Covering a greasy strand and its polar edge on a DUF2141 domain

The surface covered here has two characters. One part is greasy: a strand and its neighboring loops show phenylalanine, leucine and proline side chains, with a second phenylalanine and leucine close by. The other part is more polar, with a tyrosine, several aspartates and stretches of exposed backbone that can take part in hydrogen bonds. A good binder has to satisfy both. The target is a DUF2141 domain-containing protein from Alphaproteobacteria, and the binder is a 67-residue minibinder made of strands and a helix. All structures and outcomes below come from computation; nothing was measured in the laboratory.

Target sequence: MKFSRNAVFLLVLLNSTLAIAENLTVKVVGISKAVGNVHIALYNDSSHFPKREGMLEKAIVPVRNQTVTWVFRNLSEGHYAVATYHDANGDHEFNQGFLGLPLEDYGFSMDATGFLSAPDFSDAAFTISGLDRTIIIDLDP

Starting binder sequence: MKRKRMLLRRHRGTEAYLILEGDEVYVYITYKGKTHLIHEGSLEEVIEEMAEAGEYELAEELKKLAQ

In the starting model, the binder's helix places Val46, Glu49, Met50 and Ala53 around the target's Phe98. Val27, on a binder strand, touches Phe98 and Leu99, while Ile29 and Ile38 reach Leu116. At the polar edge, the binder's Arg9, His11 and Arg12 combine hydrogen bonds to target backbone with salt bridges to Asp105 and Asp111. Each design below changes one binder residue and is compared with the parent, the best design up to that point.

The first design changes glutamate 49 to aspartate, on the helix facing Phe98. This substitution is predicted to leave the complex with the target unchanged, so the starting design remains the parent. Glu49 lies against the target's Phe98, and Asp49 does the same. The two side chains carry the same negative charge and differ by only one carbon group in length, which may be why the swap makes so little difference.

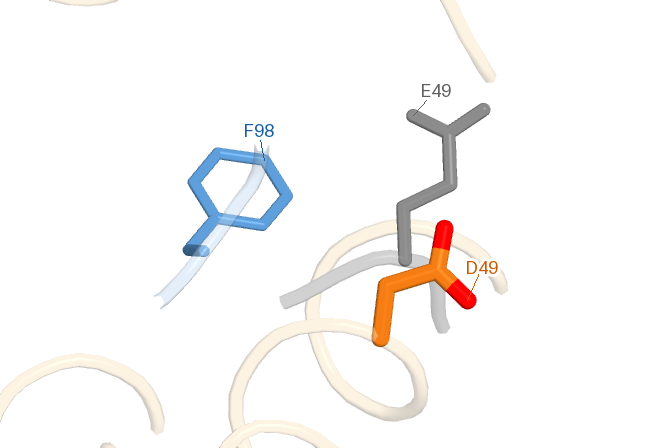
Glutamate 49 to aspartate beside the target's Phe98, with the old side chain in gray, the new one in orange and the target's residues in blue. In every panel, a dashed line is a polar contact in that particular model; the text counts only contacts that most of the models share.

The next design changes isoleucine 29 to tyrosine, in the middle of a binder strand. The variant is predicted to engage the target more strongly than the parent did, and it becomes the new parent. Ile29 touches only Leu116 on the target; Tyr29 covers Phe115 as well. Neighboring Tyr31 loses a side-chain hydrogen bond to Thr113 in the new model, but the balance is still favorable. A plausible reason is that a larger, aromatic side chain covers more of this greasy patch.

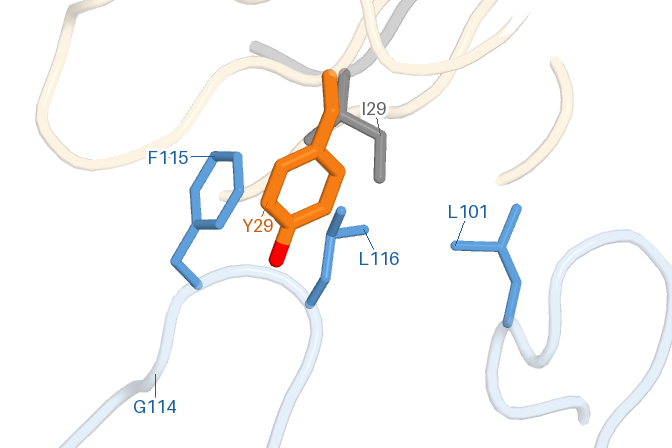
Isoleucine 29 to tyrosine, shown with the target's Leu101, Gly114, Phe115 and Leu116.

Now the polar edge: histidine 11 to lysine, on the binder's first strand. The substitution is classed as strongly affinity-reducing by prediction, and the parent stays as it was. His11 sits against Asp105 and Tyr106 and hydrogen-bonds to the backbone of Tyr106. Lys11 keeps that hydrogen bond and the contact with Tyr106, gains one with Pro141, and leaves Asp105. Nearby, Arg12 loses its hydrogen bond to the backbone of Asp138. That loss may contribute, but a few new contacts appear elsewhere, and the contact list does not fully explain so large a drop.

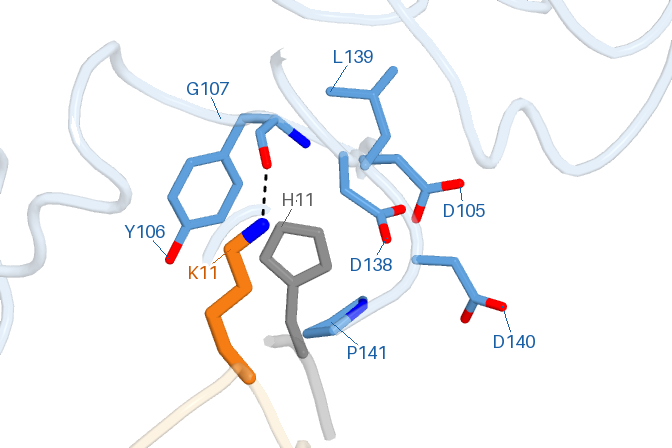
Histidine 11 to lysine near the target's Asp105, Tyr106, Asp138 and Pro141.

Back at the greasy patch, the next design takes tyrosine 29 to tryptophan, a still larger aromatic. The computed verdict on binding is worsened, by a plain margin, and Tyr29 is kept. Tyr29 covers Phe115 and Leu116; Trp29 covers both and adds Leu101. His11 even gains a hydrogen bond to the backbone of Leu139. More contact does not bring a better prediction here, and one possible reason is that the bulkier ring system fits less comfortably in the same space.

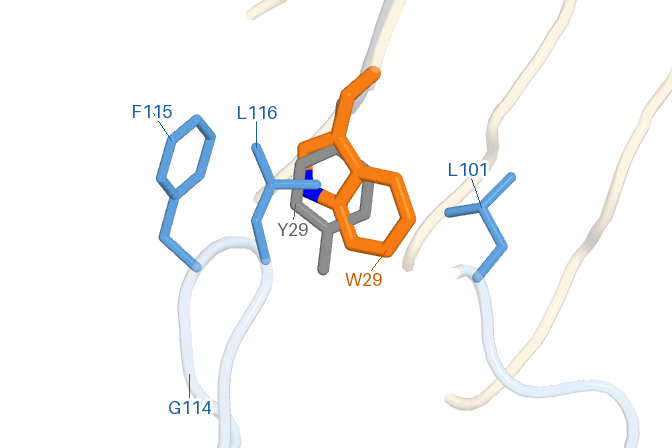
Tyrosine 29 to tryptophan, shown with the target's Leu101, Gly114, Phe115 and Leu116.

Valine 46 to phenylalanine comes next, on the helix above Phe98. This substitution is predicted to destabilize the complex with the target severely, and the parent is retained. Val46 is a compact side chain resting against Phe98. With Phe46, the model does not settle on a trustworthy arrangement of the two proteins, so no new contacts can be read from it. The extra bulk may be too much for a helix that sits close to the target, though the model cannot show this directly.

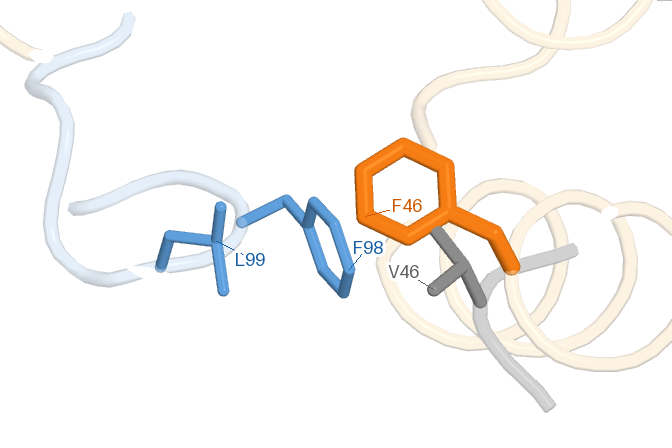
Valine 46 to phenylalanine near the target's Phe98 and Leu99.

The design after that changes valine 27 to threonine, on the strand next to the helix. The variant is predicted to engage the target far less strongly than the parent did, so valine stays. Val27 touches both Phe98 and Leu99. Valine and threonine are similar in size, but threonine replaces a methyl group with a hydroxyl. The model again fails to give a reliable interface. Putting a polar group against two greasy target residues is a likely part of the problem.

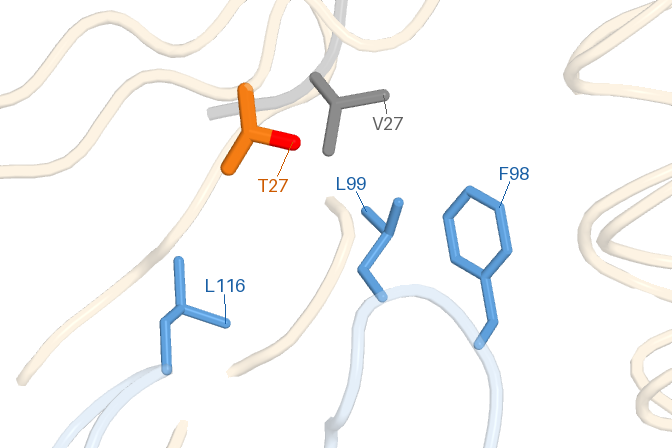
Valine 27 to threonine near the target's Phe98, Leu99 and Leu116.

Arginine 12 to glutamine alters the loop at the polar edge. The substitution is classed as affinity-enhancing by prediction, and it is carried forward into a new parent. Arg12 lies against Gly107, forms a salt bridge with Asp111 and hydrogen-bonds to the backbone of Asp138. Gln12 gives up the salt bridge but keeps the Asp138 hydrogen bond, adds another to the backbone of Tyr106, and touches Tyr106 and Pro141. A neutral side chain that can hydrogen-bond seems to suit this stretch of exposed backbone better than a charged one.

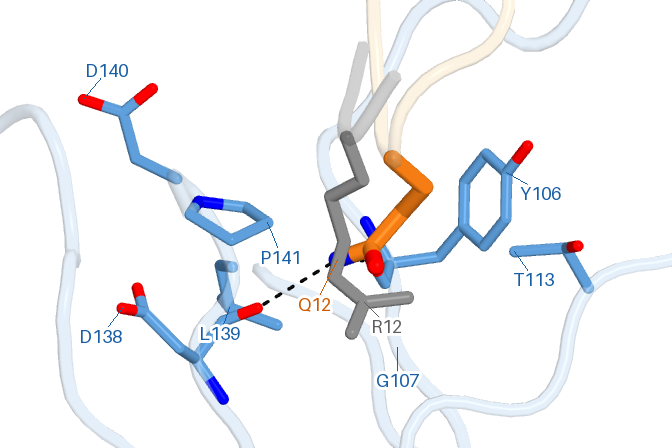
Arginine 12 to glutamine, shown with the target's Tyr106, Gly107, Asp138 and Pro141.

Two residues along, threonine 14 becomes asparagine at the start of the second strand. The computed binding verdict is worsened, plainly though not drastically, and the parent is unchanged. Thr14 makes only marginal contact with Tyr106, and Asn14 makes equally marginal contact with Thr113. The visible differences lie elsewhere: Gln12 no longer touches Tyr106, and Tyr29 loses a hydrogen bond to the backbone of Leu116. The substitution may act indirectly, by disturbing neighbors that matter more than residue 14 itself.

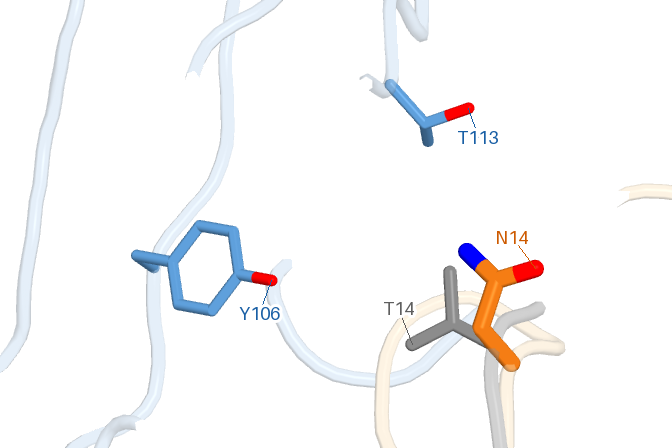
Threonine 14 to asparagine near the target's Tyr106 and Thr113.

Position 11 returns with a different side chain: histidine 11 to glutamine. This substitution is predicted to stabilize the complex with the target, and the design becomes the parent. His11 touches Asp105 and Tyr106 and hydrogen-bonds to the backbone of Tyr106. Gln11 instead hydrogen-bonds to the backbone of Pro102 and Glu104 and touches Pro102 and Tyr106. There is a cost, since Arg9 loses its salt bridge with Asp105 and its hydrogen bond to the backbone of Glu104. As glutamine is neutral and lysine is charged, the two results at this position together suggest that a polar side chain without a full charge fits better here.

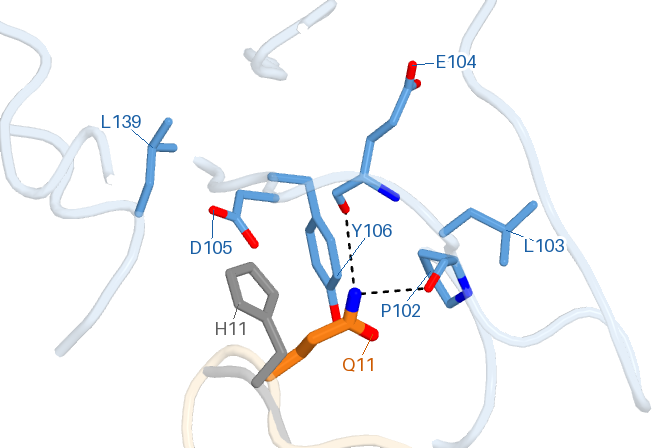
Histidine 11 to glutamine, shown with the target's Pro102, Glu104, Asp105 and Tyr106.

On the helix, alanine 53 to arginine swaps a very small side chain for a long, charged one. The variant is predicted to engage the target about as strongly as the parent did, so the parent stays. Ala53 touches Gly97 and Phe98. Arg53 keeps both contacts and adds hydrogen bonds to the backbone of Gln96 and Gly97. Those additions bring no predicted gain, perhaps because holding a long, flexible side chain in place offsets them.

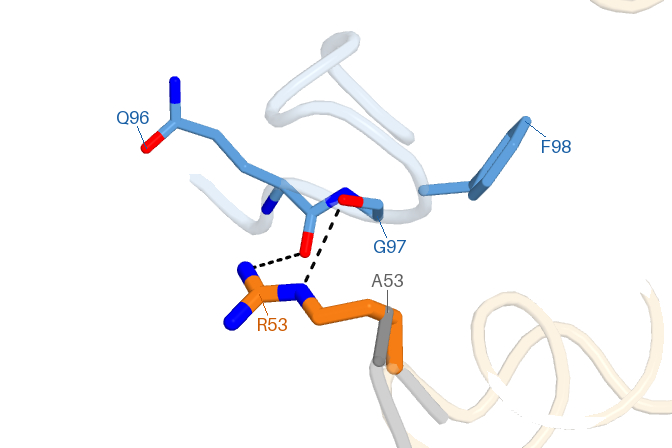
Alanine 53 to arginine beside the target's Gln96, Gly97 and Phe98.

Histidine 39 to tryptophan is a large increase in size on the fourth strand. By prediction it is strongly affinity-reducing, and His39 is kept. His39 touches Leu99, and so does Trp39. The contacts are the same, so they do not explain the result; the added bulk is a reasonable suspect, but no more than that.

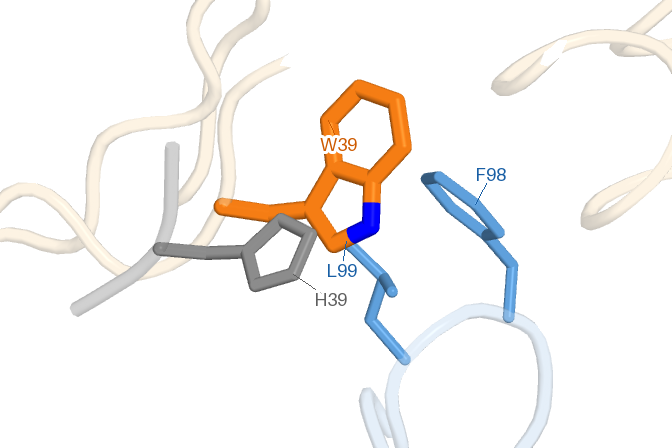
Histidine 39 to tryptophan near the target's Phe98 and Leu99.

Glutamine 12 to glycine removes the whole side chain from the loop position altered earlier. The computed verdict on binding is much worsened, and Gln12 remains. Gln12 hydrogen-bonds to the backbone of Tyr106 and Asp138 and lies against Tyr106 and Pro141. Gly12 has no side chain to do any of this and only grazes Thr113 and Pro141. Gln11 next door also shifts, exchanging its hydrogen bond to the backbone of Pro102 for one to Tyr106. Losing the glutamine's polar contacts is the simplest explanation.

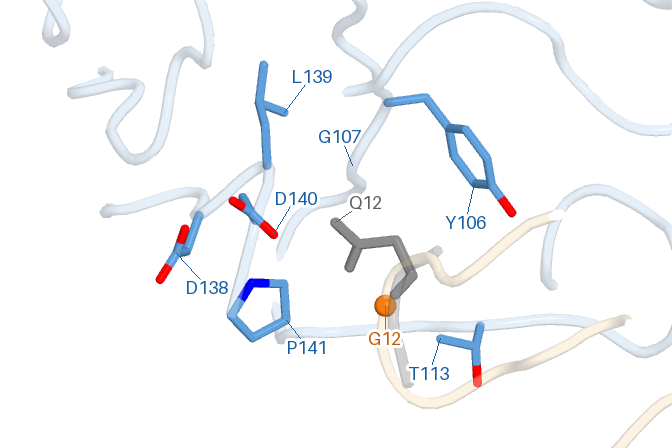
Glutamine 12 to glycine, shown with the target's Tyr106, Asp138 and Pro141.

Position 49 is tried again, this time glutamate 49 to asparagine. This substitution is predicted to destabilize the complex with the target by a large margin, and glutamate stays. Glu49 rests against Phe98, but the asparagine model gives no dependable interface to compare. Asparagine is nearly the same size and shape as aspartate, which was tolerated here in the starting design, but it has no negative charge. That points to the charge as the feature that matters, although contact with Phe98 alone does not show why.

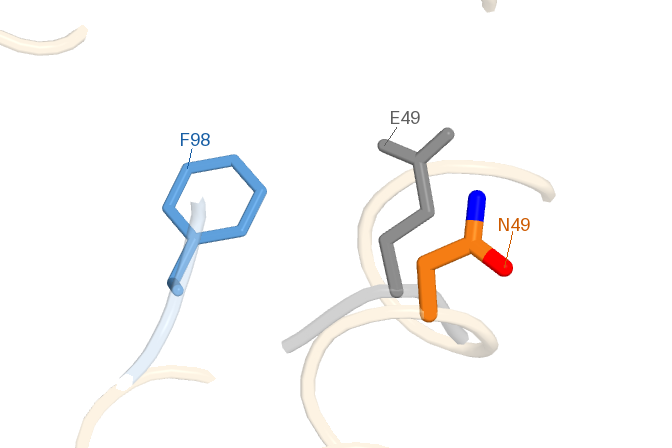
Glutamate 49 to asparagine near the target's Phe98, with the variant laid onto the earlier design's pose.

Alanine 16 to leucine enlarges a small residue on the second strand. The variant is predicted to engage the target much less strongly than the parent did, so alanine is retained. Both Ala16 and Leu16 touch Leu101, a match that looks favorable on paper. Around it, however, Arg9 moves off Leu101 toward Leu103 and Tyr106, and Gln11 loses its contact with Pro102 and its hydrogen bond to that residue's backbone. The larger side chain may be crowding its neighbors out of place.

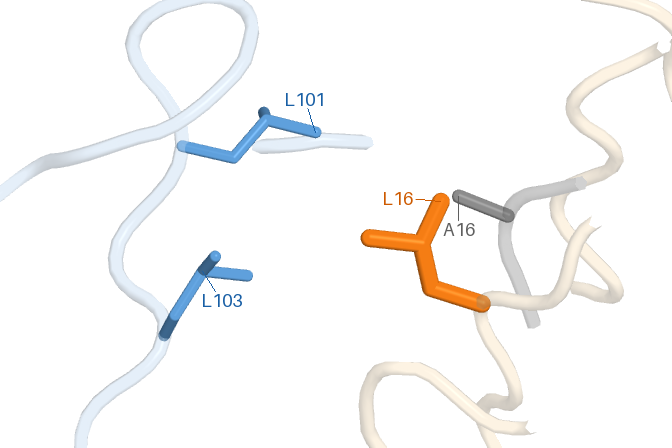
Alanine 16 to leucine near the target's Leu101 and Leu103.

Valine 27 to threonine is then repeated, now in a parent that also carries Gln11 and Gln12. The substitution is again classed as strongly affinity-reducing by prediction, and Val27 stays. As before, valine's contacts with Phe98 and Leu99 give way to a model without a reliable interface. The changes at the polar edge do not rescue it, which fits the idea that this spot disfavors a polar group.

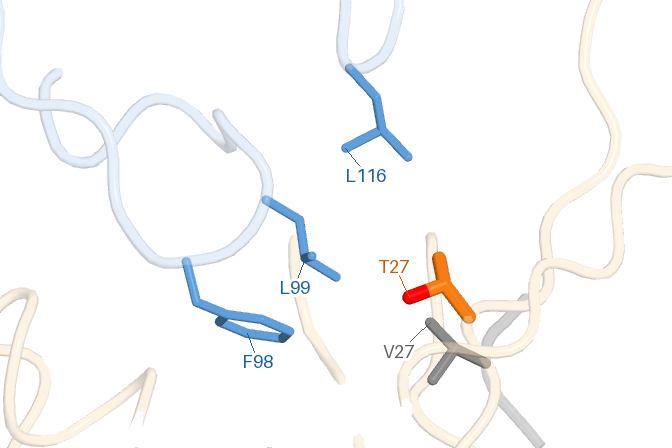
Valine 27 to threonine in the later parent, near the target's Phe98, Leu99 and Leu116.

Glutamine 12 to methionine keeps a long side chain at the loop position but removes its hydrogen-bonding group. The computed binding verdict is worsened, by a plain margin, and the parent stands. Gln12 pairs hydrogen bonds to the backbone of Tyr106 and Asp138 with contacts to Tyr106 and Pro141. Met12 touches Tyr106, Gly107 and Pro141 but makes no hydrogen bonds. Greasy contact does not appear to make up for the lost polar ones.

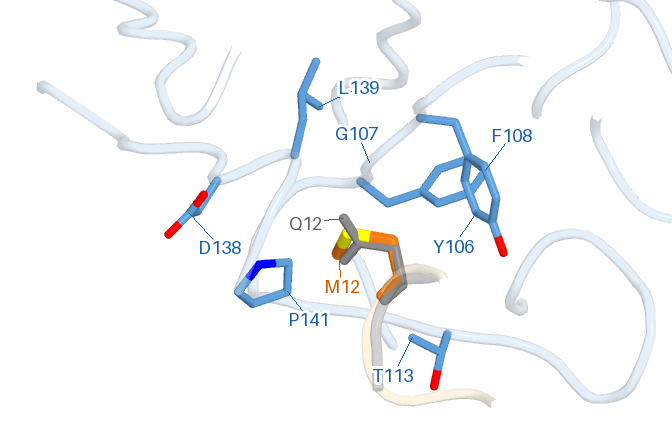
Glutamine 12 to methionine, shown with the target's Tyr106, Gly107, Asp138 and Pro141.

The best design overall carries three substitutions: isoleucine 29 to tyrosine, arginine 12 to glutamine and histidine 11 to glutamine. It is predicted to bind far better than the starting design, with a confidently modelled interface.

Final binder sequence: MKRKRMLLRRQQGTEAYLILEGDEVYVYYTYKGKTHLIHEGSLEEVIEEMAEAGEYELAEELKKLAQ

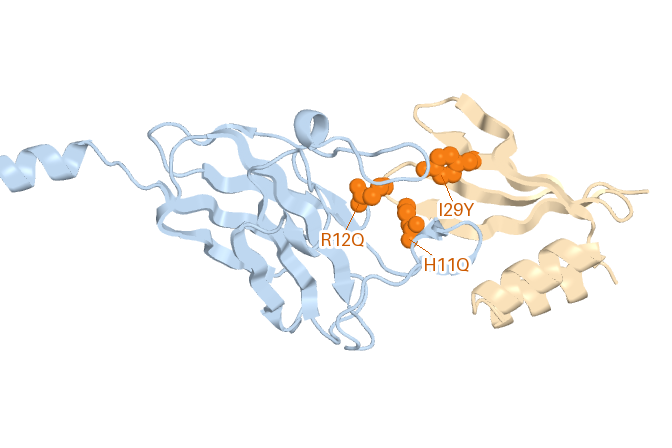
The whole final complex, with the target in pale blue, the binder in pale orange and the side chains that differ from the start as orange spheres.

What does this target want from a binder? Around Phe98 and Leu99, the predictions favor compact, greasy side chains: valine at 27 rather than threonine, and valine at 46 rather than phenylalanine. Glutamate 49, on the same helix, appears to need its negative charge, since aspartate is tolerated and asparagine is not. Position 53 is more forgiving, with alanine and arginine predicted to do equally well. By Phe115 and Leu116, tyrosine at 29 is favored over both the smaller isoleucine and the larger tryptophan.

Along the polar edge, the predictions favor neutral side chains that can hydrogen-bond to exposed backbone. Glutamine at 12 reaches Tyr106 and Asp138 and is preferred to arginine, methionine and glycine. Glutamine at 11 reaches Pro102 and Glu104 and is preferred to histidine and, less directly, to lysine, which was only compared with histidine. What to avoid is mostly extra bulk where the fit is already close, as at 16, 39 and 46, along with polar groups facing the greasy strand at 27. Threonine 14 is also best left alone, though its own contacts do not say why. A final caution is that counting contacts is not enough: tryptophan at 29 and arginine at 53 both add some, and neither is predicted to improve binding.